Engineer: The target is the PDZ domain of human Regulator of G-protein signaling 12.

Target sequence: SVEVARGRAGYGFTLSGQAPCVLSCVMRGSPADFVGLRAGDQILAVNEINVKKASHEDVVKLIGKCSGVLHMVIAEG

Starting nanobody, numbered sequentially along the chain: QVQLVESGGGLVQAGGSLRLSCAASGSISSDSPMGWYRQAPGKQRELVAAIYGDGNTYYADSVKGRFTISRDNAKNTVYLQMNSLKPGDTAVYYCNLNQRGDGFLVSYWGQGTQVTVSS

Predicted structure:
């Protein structure tokens, strides 16, 4: 998994879709950008919780609960 | 597939300097970012500094102006020059590389090197 630090403006990515959710935007210069995330990447797990079949809303909530380093398993889209 | 070997840690007096090295070997993409994280006892691991293949850098606010990340273009080696060290910099320092392989974004980590800053 990759580890994304929380910056002043958050982690620096947006999501679309579900089961699995896909990164829709990765902000240049953000923590997400620094770790190599790209738009189109699929989120398979967040903080060791499998989200392959989770709703968009549940994934957003799970990420929003995180106040520190975000751990994710990422597959190429 | 990728191995990371850190070196350069040790015991140093406050105000002193250390230089950490991380040699990466194996199948390495030139555009894969590399970075340094640290973890102090009882705390979460935090990003300290990162460097991209194009040379752009990132520093945590707590180390900005004191630490410098650099890389050797020919050796897939990243360095962390740590100046003006404080007791709060005491931690295990880990090298990280993130690279795409087999349909995933894969994170590789070194074994860690201890840095201890005494007052």
């Amino acid at each position: 998994s990759v580890e994304v630090a929380r910056g002043r403006a958050g982690y620096g990515f947006t999501l679309s879709g579900q089961a699995p959710c896909v990164l829709s935007c990765v902000m240049r210069g953000s923590p997400a950008d620094f770790v190599g995330l790209r738009a189109g990447d699929q989120i398979l797990a967040v903080n060791e919780i499998n989200v392959k079949k989770a709703s968009h809303e549940d994934v957003v909530k799970l990420i929003g609960k995180c106040s520190g380093v975000l751990h994710m398993v990422i597959a190429e889209g | 597939q990728v191995q990371l070997v850190e070196s350069g840690g040790g015991l140093v007096q406050a105000g002193g300097s250390l230089r950490l090295s991380c040699a990466a070997s194996g199948s390495i993409s030139s555009d894969s970012p590399m970075g340094w994280y640290r973890q102090a006892p009882g705390k979460q691991r935090e990003l300290v500094a990162a460097i991209y293949g194009d040379g752009n850098t990132y520093y945590a606010d707590s180390v900005k102006g004191r630490f410098t990340i650099s890389r050797d273009n020919a050796k897939n080696t990243v360095y962390l020059q740590m100046n003006s060290l404080k007791p709060g910099d005491t931690a295990v320092y880990y090298c990280n590389l993130n690279q795409r392989g087999d349909g995933f974004l894969v994170s590789y980590w070194g074994q860690g090197t201890q840095v201890t800053v005494s007052s």

Analyst: All the structures and binding effects here are predicted by computation, not measured.

Engineer: The first step is Y58I/N98W, in the binder's CDR2 and CDR3. What happens?

Analyst: The modelled interaction gets much weaker. In the starting design, Y58 rests against the target's helix residue F34, and N98 hydrogen-bonds to the backbone of target V35. The variant has no reliable docked position. Losing an aromatic ring and replacing a small amide with bulky tryptophan could both matter, but their effects can't be separated.

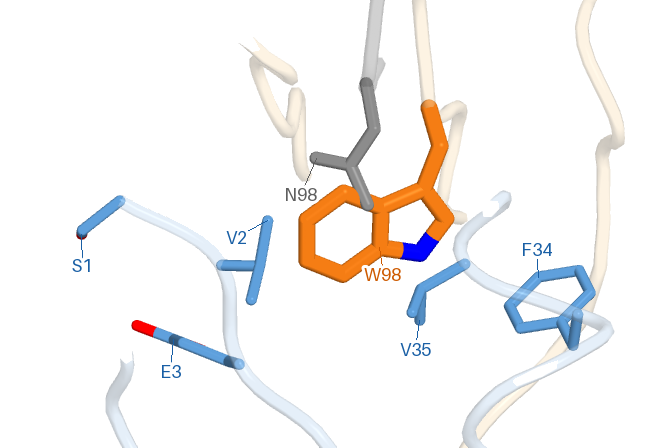
N98W beside target V2, E3, F34 and V35, with the old side chain gray, the new one orange and target residues blue. Throughout, dashed lines are the polar contacts of just the one model drawn; the text counts only contacts that most of the models share.

Engineer: What about R100N, in CDR3 of the starting design?

Analyst: It is a far poorer predicted binder, with no dependable pose. R100 forms salt bridges with target D41 and E76, hydrogen-bonds to the backbone of G36, and lies against R38 despite their like charges. Asparagine is short and neutral, so it probably can neither span this site nor complement its acids.

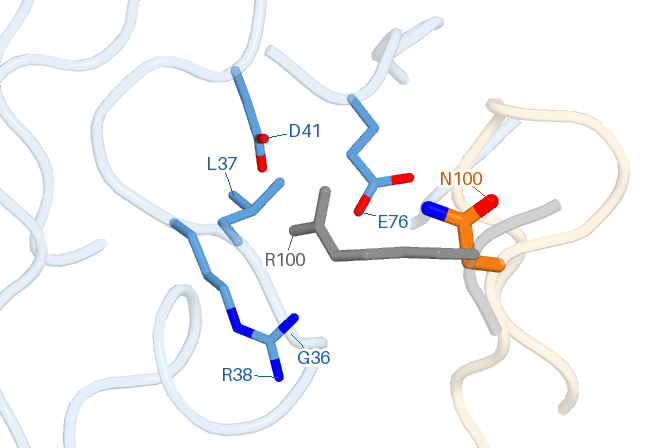
R100N with target G36, L37, R38, D41 and E76.

Engineer: And R100Y/G103F, both in CDR3?

Analyst: That pair is predicted to be severely damaging. Tyrosine lacks the charge R100 offers the target's acids, while phenylalanine adds bulk where G103 makes a backbone hydrogen bond to target E76. The docking is too uncertain to show new contacts, though the previous step suggests that losing arginine could be enough.

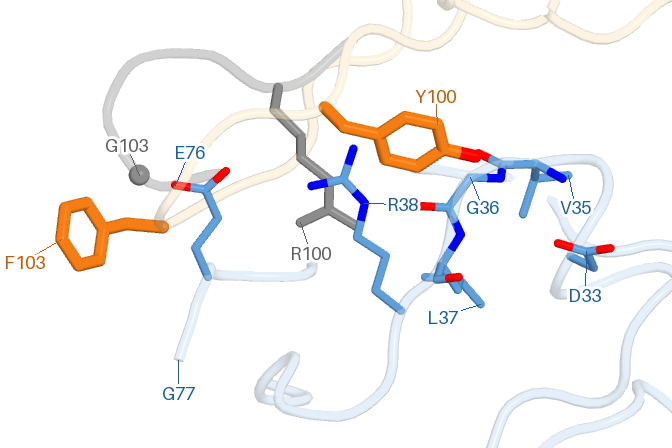
R100Y/G103F laid onto the earlier design's pose, near target G36, R38 and E76.

Engineer: How does Y58F/G103R fare?

Analyst: It is predicted to be tolerated, with no real gain, so the starting design remains the current lead. F58 gives up Y58's contact with target F34 and only grazes G29. R103 keeps the backbone bond to E76, which shows that this bond doesn't require glycine. Elsewhere, binder D54 gains a salt bridge to target R28, and R100 no longer nestles against E76. These gains and losses may cancel.

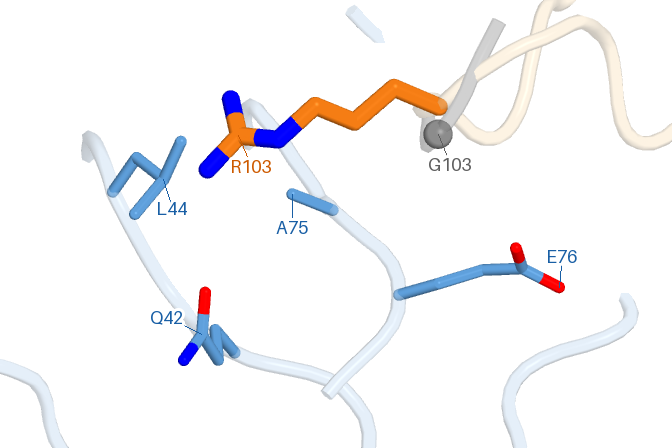
G103R with target Q42, L44, A75 and E76.

Engineer: What does Y58I/R100H do?

Analyst: It makes a poorer predicted binder. The ring that meets target F34 is gone, and histidine, shorter than arginine and mostly uncharged at neutral pH, is an unlikely partner for D41 and E76. With no trustworthy pose and both mutations made together, neither can be singled out.

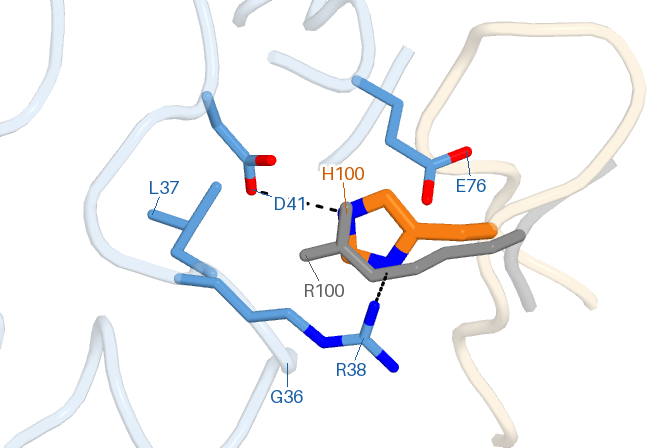
R100H with target G36, L37, R38, D41 and E76.

Engineer: Suppose the only mutation is R100W.

Analyst: The modelled interaction gets weaker, and the binder's placement is uncertain. Tryptophan offers a broad surface and a hydrogen-bond donor, but it can't form R100's salt bridges. Taken with the other replacements here, that suggests the site needs positive charge as well as reach.

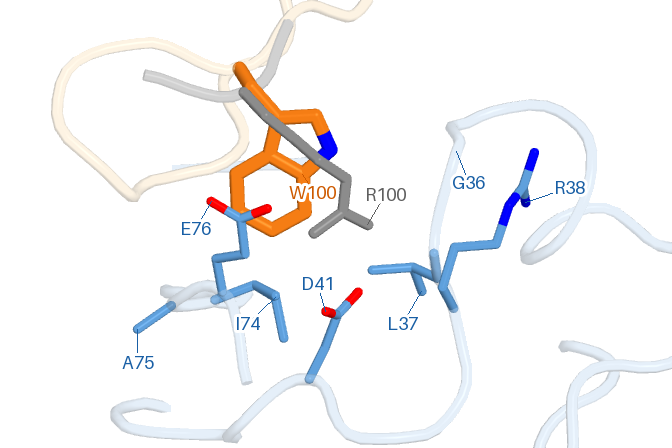
R100W with target G36, R38, D41, I74 and E76.

Engineer: What comes of P33D/Y58K, in CDR1 and CDR2?

Analyst: The prediction is that it is damaging. Binder P33 sits against target F34 and V35, and Y58 also touches F34. Both mutations put charges beside this hydrophobic patch, where shedding water is likely to be costly. That remains an inference, since no clear pose emerges.

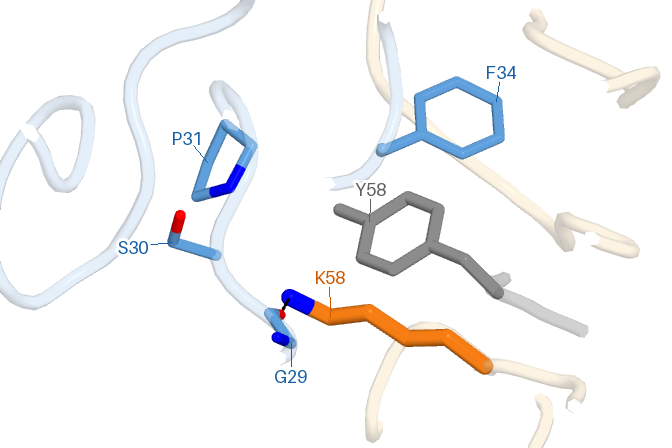
Y58K with target G29, S30, P31 and F34.

Engineer: Then Y58I/G103A?

Analyst: It is a much poorer predicted binder, without a settled pose. Y58's ring against target F34 gives way to a branched side chain, and a methyl is added where G103 bonds to the E76 backbone. Position 103 accepts arginine alongside Y58F, and every variant with Y58I fares poorly, so suspicion falls on the isoleucine. It is never tested alone, however.

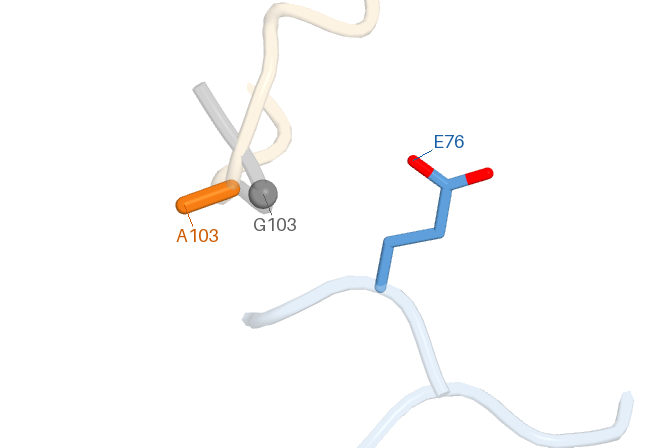
G103A beside target E76.

Engineer: What about Y52W/L105Q, in CDR2 and CDR3?

Analyst: The modelled interaction weakens sharply. Y52 lies along target D33 and F34 and hydrogen-bonds to their backbone. L105 tucks against target V2, L37 and I74, and pairs its backbone with that of I74. Polar glutamine seems ill suited to those greasy neighbours, and tryptophan lacks tyrosine's hydroxyl. Either could matter, and the variant can't be placed reliably.

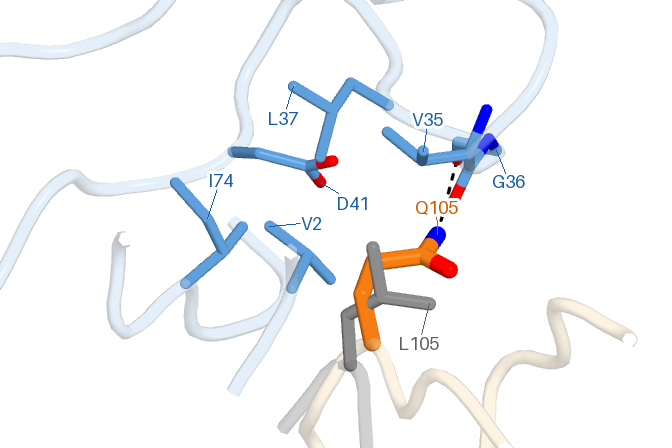
L105Q with target V2, V35, L37 and I74.

Engineer: How does P33I do on its own?

Analyst: It is a better predicted binder and becomes the current lead. Where proline touches target F34 and V35, isoleucine touches only F34, but the surroundings adjust. Binder L47 now meets F34, L105 reaches G36, and S107 trades its contact with V2 for a backbone hydrogen bond to S1. Y52 and N98 lose their hydrogen bonds to the backbone of F34 and V35, respectively. A larger hydrophobic side chain may seat the binder better on the helix, although the gain can't be traced to a particular contact.

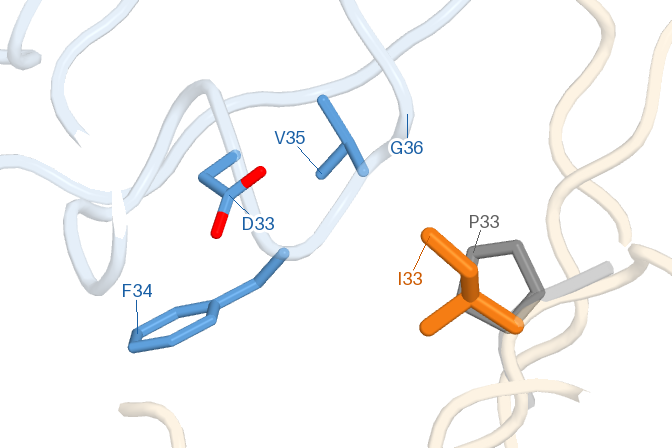
P33I with target D33, F34, V35 and G36.

Engineer: With P33I carried forward, what does I33L/N98L give?

Analyst: It is predicted to be highly damaging, and no convincing pose remains. In the current lead, I33 leans on target F34 and N98 on V35. Leucine keeps position 33 hydrophobic but branches differently, and at 98 it removes a polar amide. Hydrophobicity alone seems insufficient, and shape may matter at either position.

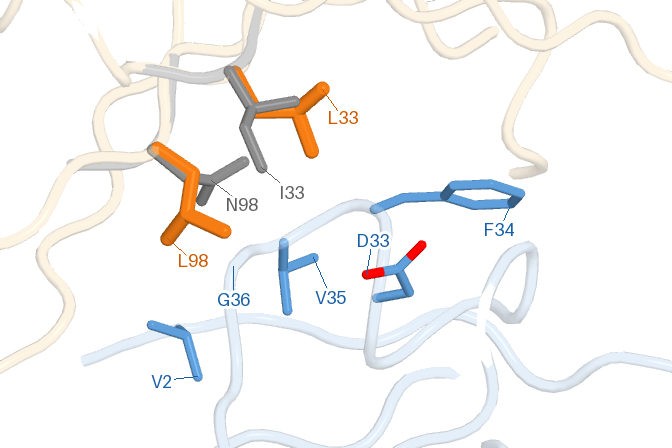
I33L/N98L laid onto the earlier design's pose, near target V2, F34 and V35.

Engineer: And S107W, in CDR3?

Analyst: The result is a far poorer predicted binder. S107 makes a backbone hydrogen bond with target S1, at the very start of the chain. Tryptophan could make that bond in principle, so its bulk is the likelier problem, though the pose is too uncertain to show a clash.

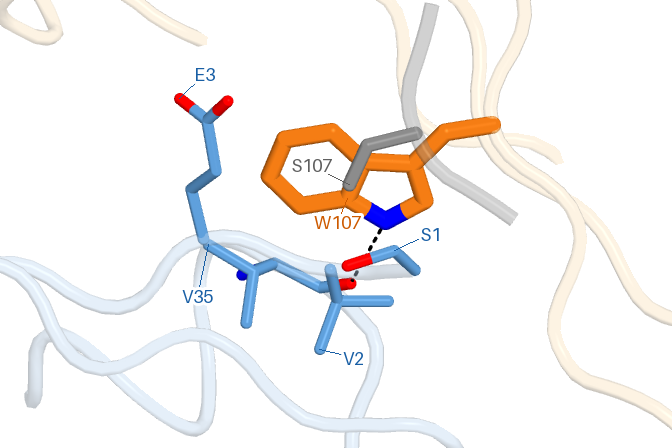
S107W with target S1, V2, E3 and V35.

Engineer: What happens with Y52R/L105P?

Analyst: The modelled interaction becomes much weaker, with no dependable docking. In the current lead, Y52 hydrogen-bonds to target D33, an acid that arginine could plausibly suit. L105 fills the hydrophobic site by target V2, L37 and I74 and bonds to the I74 backbone. Proline has less reach and no backbone NH, making it the chemical suspect, but this step doesn't isolate it.

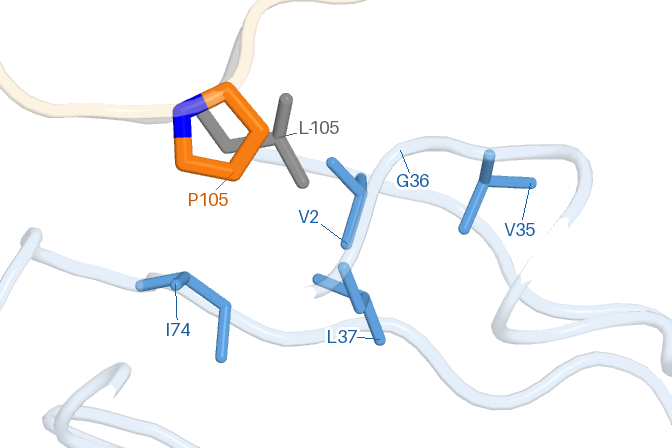
L105P with target V2, V35, G36, L37 and I74.

Engineer: What about D31S, in CDR1?

Analyst: Predicted binding is essentially unchanged, and the current lead keeps its aspartate. D31 forms a salt bridge with target R38, whereas serine makes no lasting contact. The bridge apparently adds little, perhaps because water competes well for both charges.

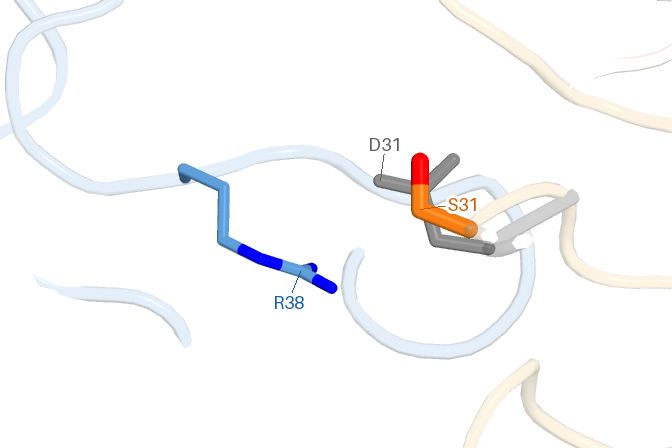
D31S with target R38.

Engineer: How does Y52L/N98H turn out?

Analyst: It is a poorer predicted binder. L52 touches target F34 but can't make Y52's hydrogen bond to D33. H98 keeps the contact with V35 and adds V2. Elsewhere, R100 loses its salt bridge to target E76, and the hydrogen bonds from S107 to S1 and from framework W109 to E3 disappear. The added surface contact apparently doesn't repay the polar losses.

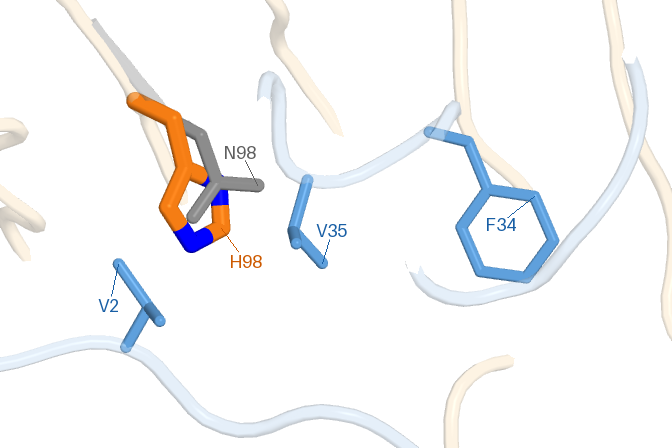
N98H with target V2, F34 and V35.

Engineer: And Y52R/N56T, both in CDR2?

Analyst: The modelled interaction gets much stronger, and this becomes the current lead. R52 replaces tyrosine's hydrogen bond to target D33 with a salt bridge and also lies against F34. Position 56 shifts from brushing target R28 to brushing F34. Framework Q44 meets target V69, N98 regains its hydrogen bond to the V35 backbone, and S107 hydrogen-bonds to the S1 backbone. L47 leaves F34, and R100 loses its salt bridge to E76.

Arginine's charged tip and long aliphatic stem suit an acid next to an aromatic ring, so it is the likelier contributor, but N56T's share is unknown. The result also strengthens the suspicion against L105P in the earlier pair.

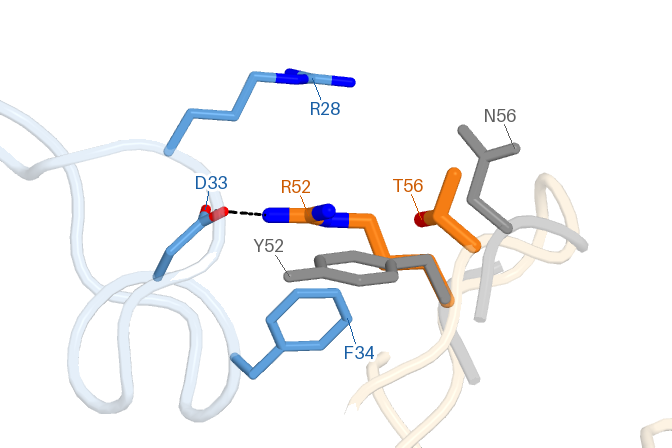
Y52R/N56T with target R28, D33 and F34.

Engineer: Building on P33I/Y52R/N56T, what does D102G do in CDR3?

Analyst: It is predicted to be tolerated but brings no clear benefit, so it isn't kept. Neither aspartate nor glycine makes a persistent contact with the target, which fits a position contributing little to the interface.

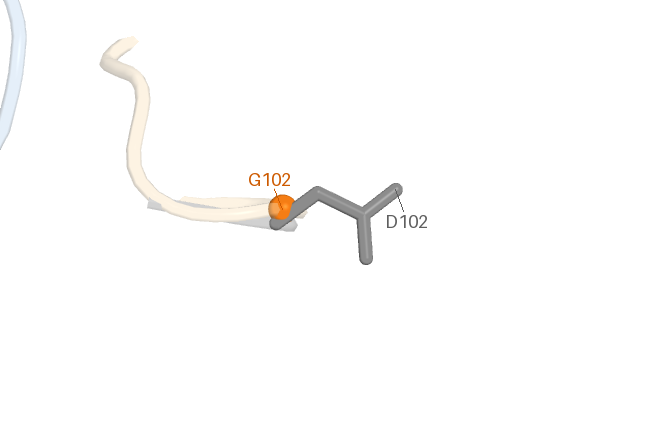
D102G, with no target residue close enough to be drawn.

Engineer: And L105I?

Analyst: That mutation is predicted to be damaging. Isoleucine keeps the contacts with target V2, L37 and I74 and the backbone bond to I74, but loses G36, while binder F104 gains a contact with target L44. Such small changes don't fully explain the decline. Branching closer to the backbone may fit this site less well.

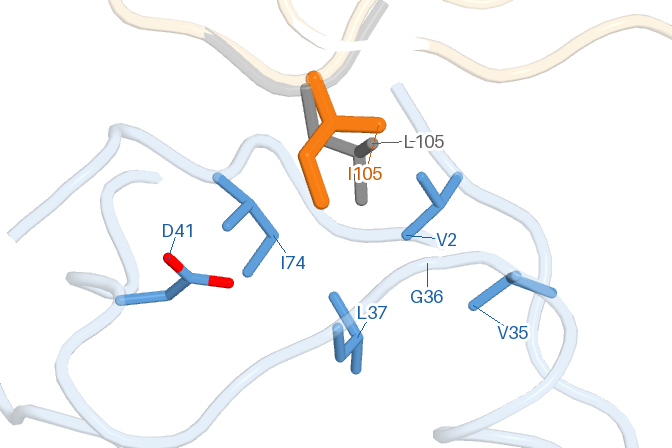
L105I with target V2, G36, L37 and I74.

Engineer: Which design comes out best overall?

Analyst: The one carrying P33I/Y52R/N56T, a far better predicted binder than the start, with a confidently modelled interface.

Its sequence is: QVQLVESGGGLVQAGGSLRLSCAASGSISSDSIMGWYRQAPGKQRELVAAIRGDGTTYYADSVKGRFTISRDNAKNTVYLQMNSLKPGDTAVYYCNLNQRGDGFLVSYWGQGTQVTVSS

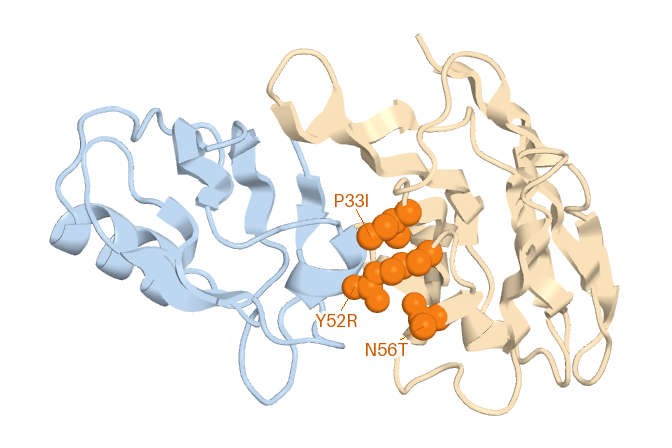
The whole final complex, with the target pale blue, the binder pale orange and side chains that differ from the start as orange spheres.

Engineer: What does this target want from a binder?

Analyst: The predictions favor hydrophobic cover for the target's F34, with positive charges reaching the nearby acids. On the binder, that means isoleucine at 33, an aromatic ring at 58, and arginine at 52, alongside T56, to meet target D33. Arginine at 100, paired with target D41, outperforms every replacement tried.

They also favor leucine at 105, against target V2, L37 and I74, and preserving the backbone bonds from binder 103 and 105 to target E76 and I74. Small polar side chains look best at 98 and 107. Binder F104 against target V73 and A75, and framework R45 and W109 at target E3, support the modelled interface, but their importance is untested. Binder positions 31 and 102 appear permissive.

The changes to avoid are removing R100's charge, adding bulk at 107 and even swapping L105 for isoleucine. On the less certain evidence of paired mutations, the predictions also disfavor charges at 33 and 58, isoleucine at 58, larger or hydrophobic residues at 98, and glutamine or proline at 105.